A tyrosine on a β-strand, followed in sequence by an alanine and a run of glycines, is the landmark of this site on a DUF995 domain-containing protein from the Rhizobium/Agrobacterium group. The binder is a helical miniprotein of 76 residues. All structures and outcomes here are computed, so each gain or loss in binding is a prediction rather than a measurement.

Target sequence: MNKAIILLALVFAGSPASAAEERAATKAEIEKIAVGKTVNGRMTYGKDGSYAYAGGGKGKYTISAGKICVKFTGGGSRCDRIVTDGKTYTLINQKGERYPYGR

Starting binder sequence: MHLTEEQIQEIVREELGKAAMESLLQVLRRFRRVIRRLRMSEASARRFLREKLRHFPPMSDYEARQIINNVLREAQ

Modelled complex:
């Protein structure tokens, strides 16, 4: 994996701390966005720990610092990372794909 | 009526904007109507739905399968 070290100077040489200065969202931040709400009109997080995706897919969710996981009723799971730049939140799935979260 | 790659991408971008403004459930009802009116085979309908659902992230493979199964059941 040579891309992470392609050129440290490229990433940090005089670069401002842009709005893309990312960190993991805290547990409290994720809870504020998700608990008792429907996120992006798609994911409903019940206060009772229930999870539903619009159109199908049900389970139970758990939140930890920087992460939200779902165990599906039919078996299987998904865990996604939640990051923020201070303005917006981004979900990063297990394939590394990025999506807006909480918009 | 032959569309260039650029024209296809613009149509997709426009439809993604419309889908973002609509609830997913409303969009799924439209997809069900298309599948029924065109009498799509199950295999073709699954490919159609998989492709269109790529525009509704975030969605896991499990969730997509459940949605597709529900739509196809209702399109009978």
């Amino acid at each position: 994996m040579n891309k992470a070290i392609i050129l440290l100077a490229l990433v940090f040489a005089g670069s401002p701390a842009s709005a893309a200065e990312e960190r993991a969202a805290t547990k409290a931040e994720i809870e504020k966005i998700a608990v008792g709400k429907t996120v992006n009109g798609r994911m409903t997080y019940g206060k009772d720990g229930s999870y539903a995706y619009a159109g199908g897919g049900k389970g139970k969710y758990t939140i930890s610092a920087g992460k939200i996981c779902v165990k599906f009723t039919g078996g299987g799971s998904r865990c996604d990372r939640i990051v923020t730049d201070g303005k917006t939140y981004t979900l990063i799935n297990q394939k590394g794909e990025r999506y807006p979260y909480g918009r | 009526m032959h569309l260039t790659e650029e024209q296809i991408q613009e149509i997709v971008r426009e439809e993604l904007g419309k889908a973002a403004m609509e609830s997913l459930l409303q969009v799924l009802r439209r997809f069900r109507r298309v599948i029924r009116r065109l009498r799509m085979s199950e295999a073709s309908a699954r490919r159609f739905l998989r492709e269109k659902l790529r525009h509704f992230p975030p969605m896991s493979d499990y969730e997509a399968r459940q949605i597709i199964n529900n739509v196809l059941r209702e399109a009978q």

That tyrosine is target Y53. In the starting model, binder helix 2 brings L24 against it and L25 against neighbouring target A54. A binder loop carrying F56 through S60 passes Y53 and reaches target R42, M43, R78, L91 and Y99. Binder helix 4 lays Y62, E63, Q66, I67 and N70 across a surface that includes target Y51, Y53, F72 and the glycines G55 to G57. Each design is made from, and compared with, the working design, meaning the best so far. At first this is the starting sequence.

L25S in helix 2 and E63Q in helix 4 together give a large predicted loss. Beforehand, binder L25 rests on target A54, while binder E63 lies among target Y51, Y53 and F72, with a hydrogen bond to Y51 and a salt bridge to target R78. The variant cannot be placed reliably on the target, so its contacts are unknown. Serine gives up nonpolar surface and glutamine gives up the charge, and either could be responsible.

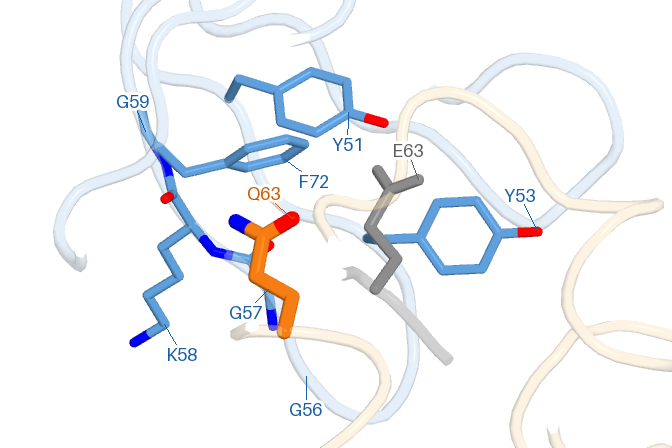
Binder E63Q, overlaid on the earlier pose near target Y51, Y53 and F72, with the old side chain gray, the new one orange and target residues blue. These views use one predicted model apiece and draw its polar contacts as dashes; the text goes by what most predictions agree on, which may be fewer bonds.

P57G, in the binder loop, brings a predicted loss. The proline touches target Y99, and the glycine version has no dependable binding geometry. Glycine removes the ring and frees the backbone, which may leave the loop less well positioned in this sequence. The starting sequence remains the working design.

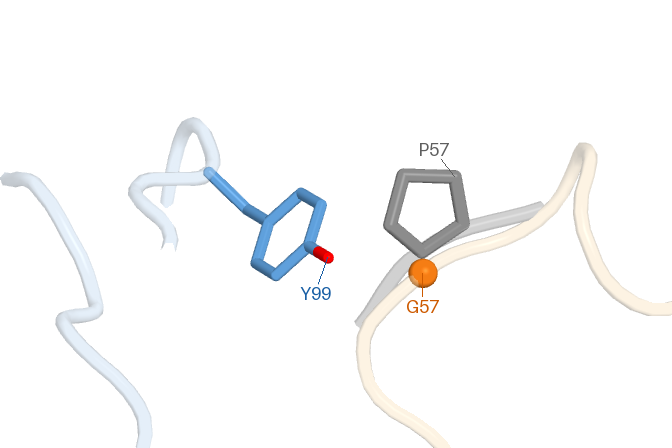
Binder P57G, overlaid on the earlier pose beside target Y99.

Pairing L24F in helix 2 with K52A in helix 3 yields a large predicted gain. Binder L24 contacts target Y53 and A54; phenylalanine keeps these and also reaches target R42. A flat aromatic ring is a good partner for both tyrosine and arginine, so the wider coverage is a plausible cause. Binder position 52 makes no lasting target contact as lysine or alanine, but its share of the gain cannot be separated out. Both substitutions enter the working design.

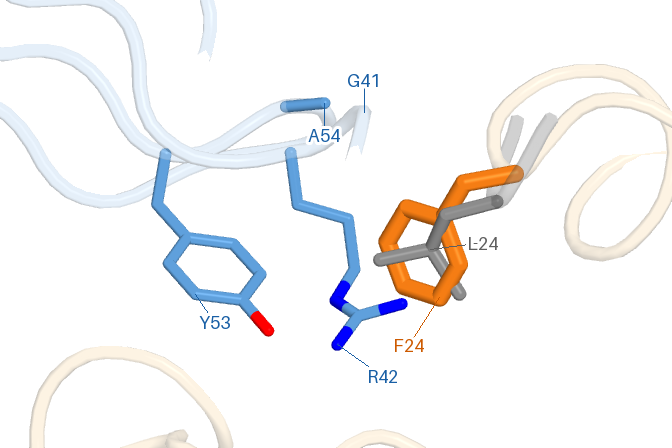
Binder L24F with target G41, R42, Y53 and A54.

P57G, now made alongside F24 and A52, gives a predicted gain and is carried forward. In this background binder P57 touches target Y99 and forms a backbone hydrogen bond to target R42. Glycine keeps the bond and gives up the Y99 contact, which does not in itself explain an improvement. Perhaps a flexible loop becomes useful once the surrounding interface is better supported. The same substitution has opposite outcomes in closely related sequences, so a result should be read together with its background.

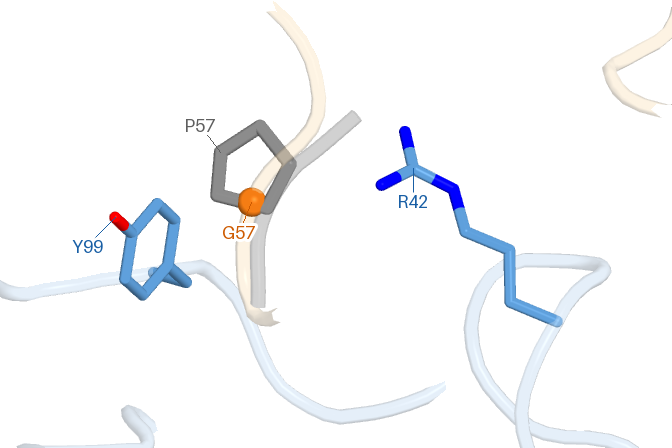
Binder P57G with target R42 and Y99.

With L25E in helix 2 and Y62Q in helix 4, the result is a large predicted loss. In the working design, binder L25 meets target A54, and binder Y62 leans on target F72 while hydrogen bonding to the backbone of target G74. No reliable complex emerges for the variant. A charge facing alanine's methyl group and the removal of an aromatic partner for F72 are both plausible costs.

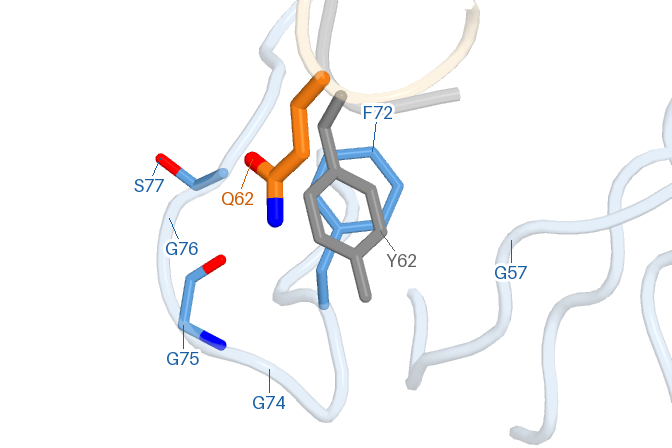
Binder Y62Q, overlaid on the earlier pose near target F72, G74 and G75.

The loop substitutions G57W and M59W produce a large predicted loss. Binder G57 had offered its backbone to target R42, and binder M59 had lain against target Y53. The model leaves the variant's placement uncertain. Bulky, rigid indole rings may not fit where the loop runs close to the target, though neither substitution is tested alone.

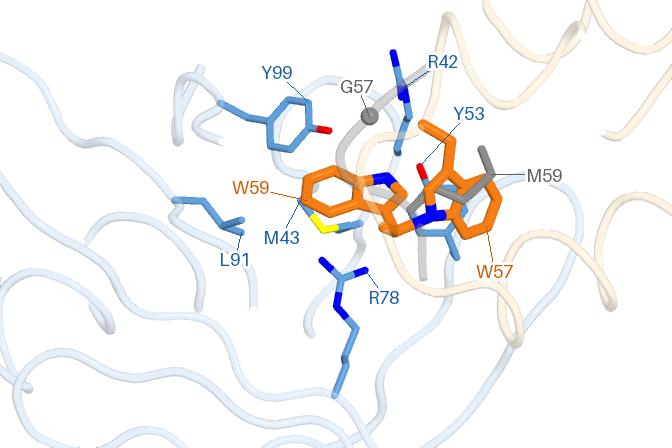
Binder G57W and M59W, overlaid on the earlier pose among target R42, M43, Y53, R78, L91 and Y99.

Combining P58D in the loop with Q66K in helix 4 leads to a large predicted loss. Binder P58 sits on a hydrophobic patch of target M43, L91 and Y99, its backbone hydrogen bonded to target Y53, and binder Q66 covers target G56 and G57. The new contacts cannot be read with any confidence. Burying aspartate's charge in that patch would probably be costly, and the lysine may add to the damage.

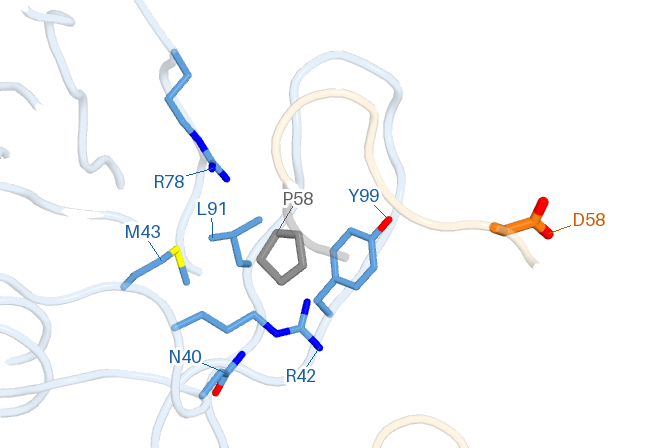
Binder P58D, overlaid on the earlier pose near target M43, L91 and Y99.

S60N in the loop and Y62W in helix 4 amount to a large predicted loss. Binder S60 only grazes target F72 and R78, whereas asparagine rests on R78 and hydrogen bonds to the backbone of target S77. The tryptophan covers target F72, G74 and G75 but lacks the tyrosine's hydrogen bond to the G74 backbone. Binder D61 also picks up a salt bridge with target K95.

Against these additions, binder P58 loses its backbone bond to target Y53, and binder E63 loses both its bond to target Y51 and its contact with Y53. The pair seems to gain peripheral contacts at the expense of central ones, which is why unchanged residues also need inspecting.

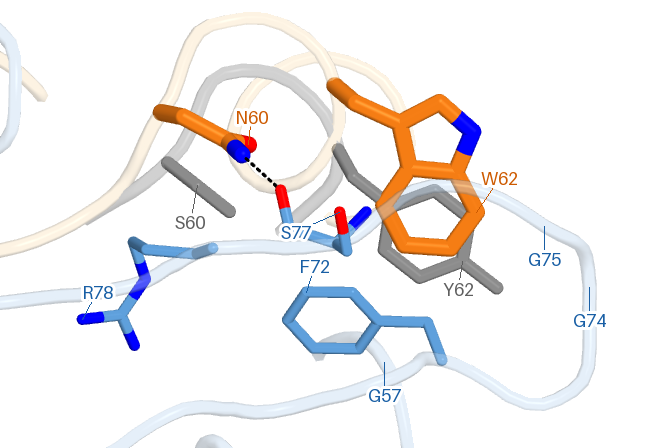
Binder S60N and Y62W with target F72, G74, G75, S77 and R78.

E63W alone, in helix 4, causes a large predicted loss. The binder's glutamate fits among target Y51, Y53 and F72, hydrogen bonding to Y51 and pairing with target R78. With tryptophan, the binder has no well-defined position. The aromatic surroundings might seem to invite another ring, but tryptophan is much larger and cannot balance the arginine's charge.

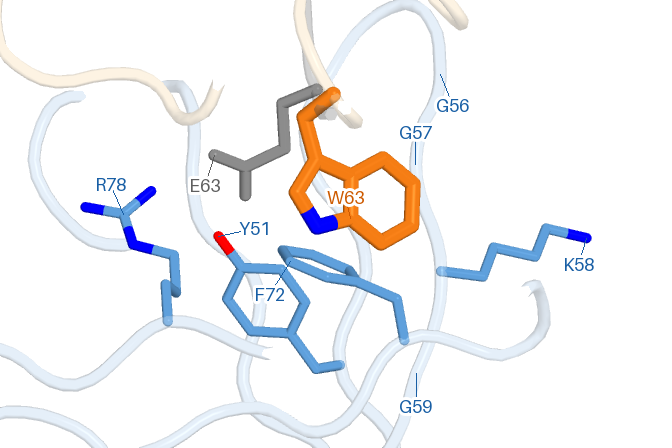
Binder E63W, overlaid on the earlier pose near target Y51, F72 and R78.

One turn along helix 4, I67Q gives a large predicted loss. Binder I67 lies over target Y53, G55 and G56, and the glutamine variant yields no trustworthy complex. Glycines leave the strand's backbone exposed, so a nonpolar side chain can settle closely against it. A flexible, polar amide is probably a poor replacement for that compact shape.

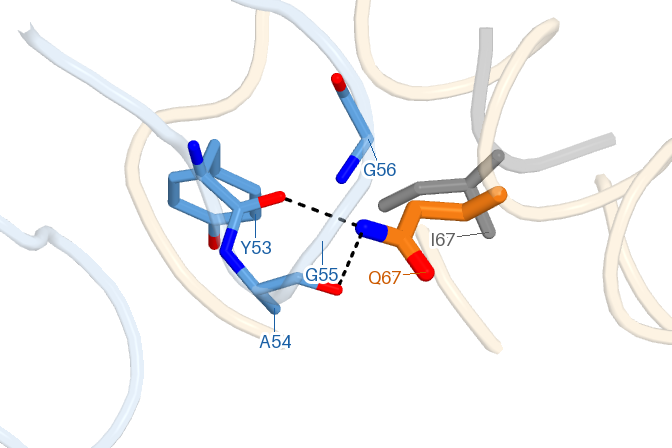
Binder I67Q with target Y53, A54, G55 and G56.

For F24A in helix 2, the outcome is a large predicted loss. The binder's phenylalanine spans target R42, Y53 and A54, while alanine retains only R42. The loop's contacts change too: binder G57 loses its backbone hydrogen bond to target R42, and binder P58 gains one to target R78. This isolates position 24 as important in the model, and suggests that the ring both covers the target strand and helps position the loop.

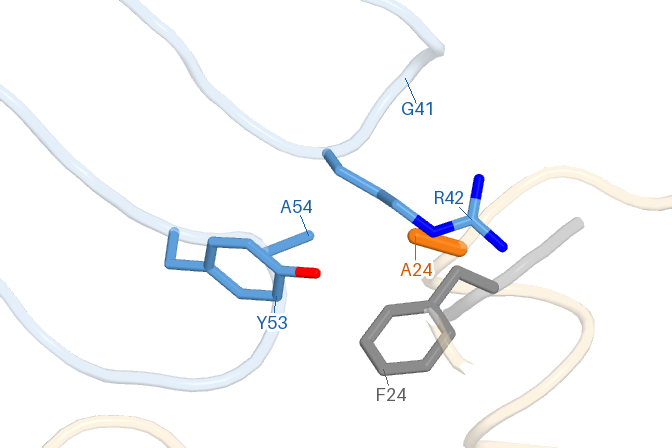
Binder F24A with target G41, R42, Y53 and A54.

A design carrying E63V and I67Q, both in helix 4, shows a large predicted loss. Its arrangement on the target is unresolved. Valine cannot reproduce the glutamate's hydrogen bond to target Y51 or salt bridge with target R78, and glutamine replaces the isoleucine that covers target Y53, G55 and G56. Since I67Q is already costly alone, the pair says little about valine except that it brings no rescue.

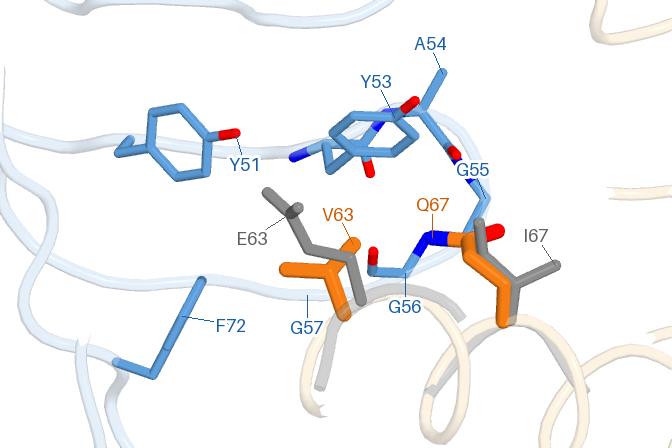
Binder E63V and I67Q, overlaid on the earlier pose near target Y51, Y53, G55, G56 and F72.

Y62M with I67V, on the same helix, results in a large predicted loss, and the binder cannot be positioned with confidence. Methionine has neither the ring that binder Y62 sets against target F72 nor its hydroxyl, a likely partner for the backbone of target G74. Valine is a carbon shorter than isoleucine and may cover target Y53, G55 and G56 less fully. Keeping both positions hydrophobic is apparently not enough, though the cost cannot be divided between them.

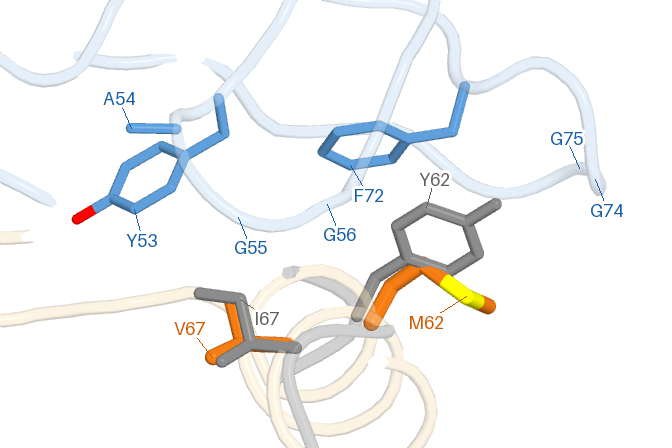
Binder Y62M and I67V, overlaid on the earlier pose near target Y53, G55, G56, F72 and G74.

E63M, by itself, brings a large predicted loss. No credible binding mode is found to replace the one in which binder E63 links target Y51 and R78. Methionine is flexible and close to glutamate in size, so excess bulk is a poor explanation here. The feature missing from glutamine, tryptophan, valine and methionine alike is the carboxylate, which points to charge and hydrogen bonding as this position's job.

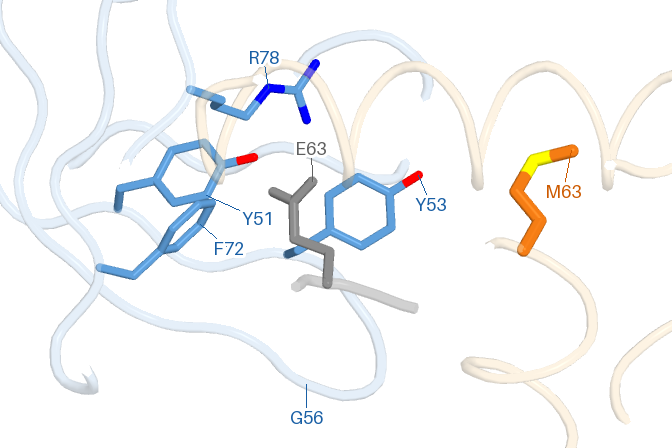
Binder E63M, overlaid on the earlier pose among target Y51, Y53, F72 and R78.

M21G, in the binder loop ahead of helix 2, gives a predicted gain and joins the working design. Neither methionine nor glycine holds a persistent contact with the target, so the interface offers no direct explanation. Glycine might ease the turn into the helix that carries binder F24 and L25, but that is conjecture.

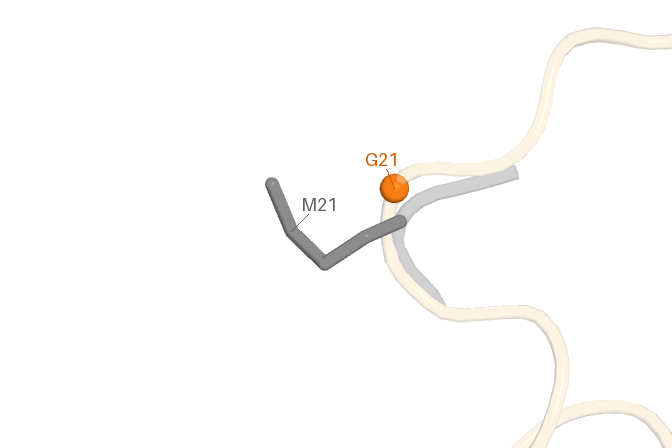
Binder M21G, with no target residue near enough to be drawn.

Making M59L in the interface loop and Q66G in helix 4 incurs a large predicted loss. Leucine still touches target Y53, as methionine did, but glycine abandons the glutamine's contact with target G56 and G57. Nearby, binder I67 loses touch with target G55, and binder P58 gains contact with target R78 while losing its backbone bond to target Y53. Glycine may loosen the helix, or branched leucine may displace the loop; this design does not distinguish the two.

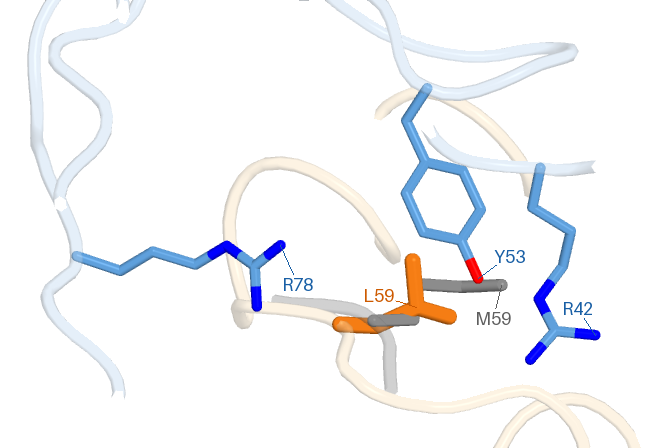
Binder M59L with target R42, Y53 and R78.

The single loop substitution P58Q comes out as a large predicted loss. Glutamine keeps the proline's backbone bond to target Y53 and its contact with target Y99. It adds hydrogen bonds to target N40 and R42 and to the backbone of target P100, and its own backbone bonds to target R78. What disappears is the contact with target M43 and L91. New hydrogen bonds largely replace bonds to water, so they probably do not repay the loss of proline's nonpolar fit and rigidity.

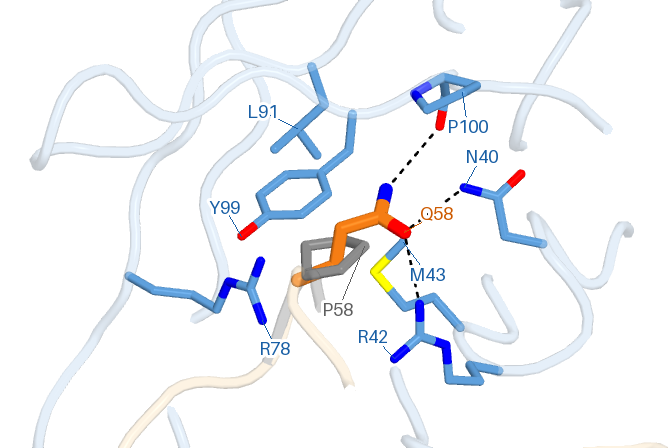
Binder P58Q with target N40, R42, M43, R78, L91, Y99 and P100.

E63N and I67L in helix 4 together register a large predicted loss, with a modelled complex too uncertain to interpret. Asparagine is shorter than glutamate and neutral, making it an unlikely bridge between target Y51 and R78. Leucine branches differently from isoleucine and may sit differently on target Y53, G55 and G56. The other results at binder position 63 suggest that E63N could account for the outcome, so leucine's own effect remains open.

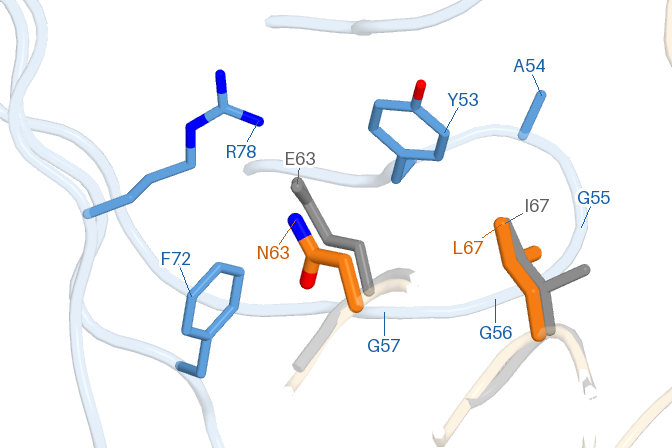
Binder E63N and I67L, overlaid on the earlier pose near target Y53, G55, G56, F72 and R78.

L25A in helix 2 leads to a predicted loss. The binder's leucine reaches target A54, whereas alanine makes no consistent target contact. The penalty is milder than for alanine at neighbouring binder position 24, which fits a supporting hydrophobic role for L25. The working design keeps its leucine.

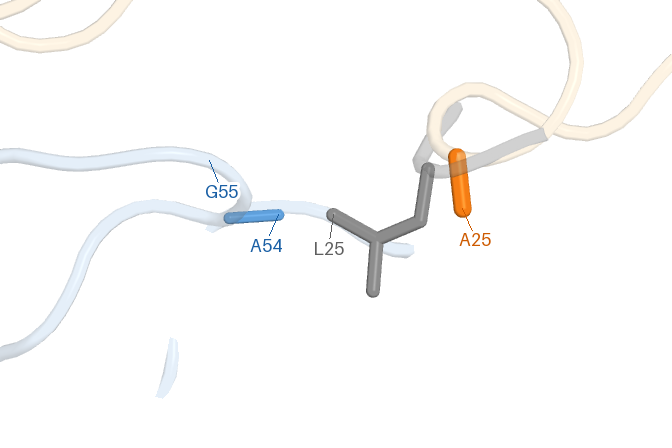
Binder L25A with target A54 and G55.

The best design overall carries M21G, L24F, K52A and P57G. It shows a large predicted gain over the starting binder, and its interface is modelled with confidence.

Final binder sequence: MHLTEEQIQEIVREELGKAAGESFLQVLRRFRRVIRRLRMSEASARRFLREALRHFGPMSDYEARQIINNVLREAQ

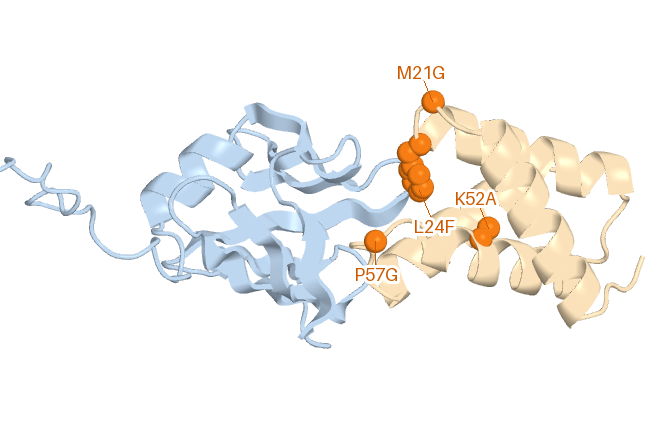
The whole final complex, with the target pale blue, the binder pale orange and side chains that differ from the start as orange spheres.

The predictions favor a binder that surrounds target Y53 with well-fitted nonpolar side chains and sets a carboxylate between target Y51 and R78. The clearest evidence, from single substitutions, concerns binder positions 24, 58, 63 and 67. Position 24 does best with an aromatic ring across target R42, Y53 and A54, and position 58 with proline on target M43, L91 and Y99. Position 63 calls for glutamate, and position 67 for a nonpolar side chain, so far isoleucine, over target Y53, G55 and G56. Binder L25 adds support at target A54.

Binder M59 on target Y53, binder Y62 on target F72 and G74, and binder Q66 on target G56 and G57 are also worth keeping, although the evidence for them comes only from paired substitutions. In the final model, binder F56 makes backbone hydrogen bonds to target R42 and Y53, and binder N70 bonds to the backbone of target G55; neither position is varied. Glycine is favored at binder position 21, and at 57 in the background containing F24 and A52.

The predictions argue against removing the charge at binder position 63, trimming 24 or 25 to alanine, placing polar side chains at 58 or 67, and crowding the loop with tryptophans. They also disfavor added hydrogen bonds or salt bridges that come at the cost of the central contacts with target Y51, Y53, M43 and L91.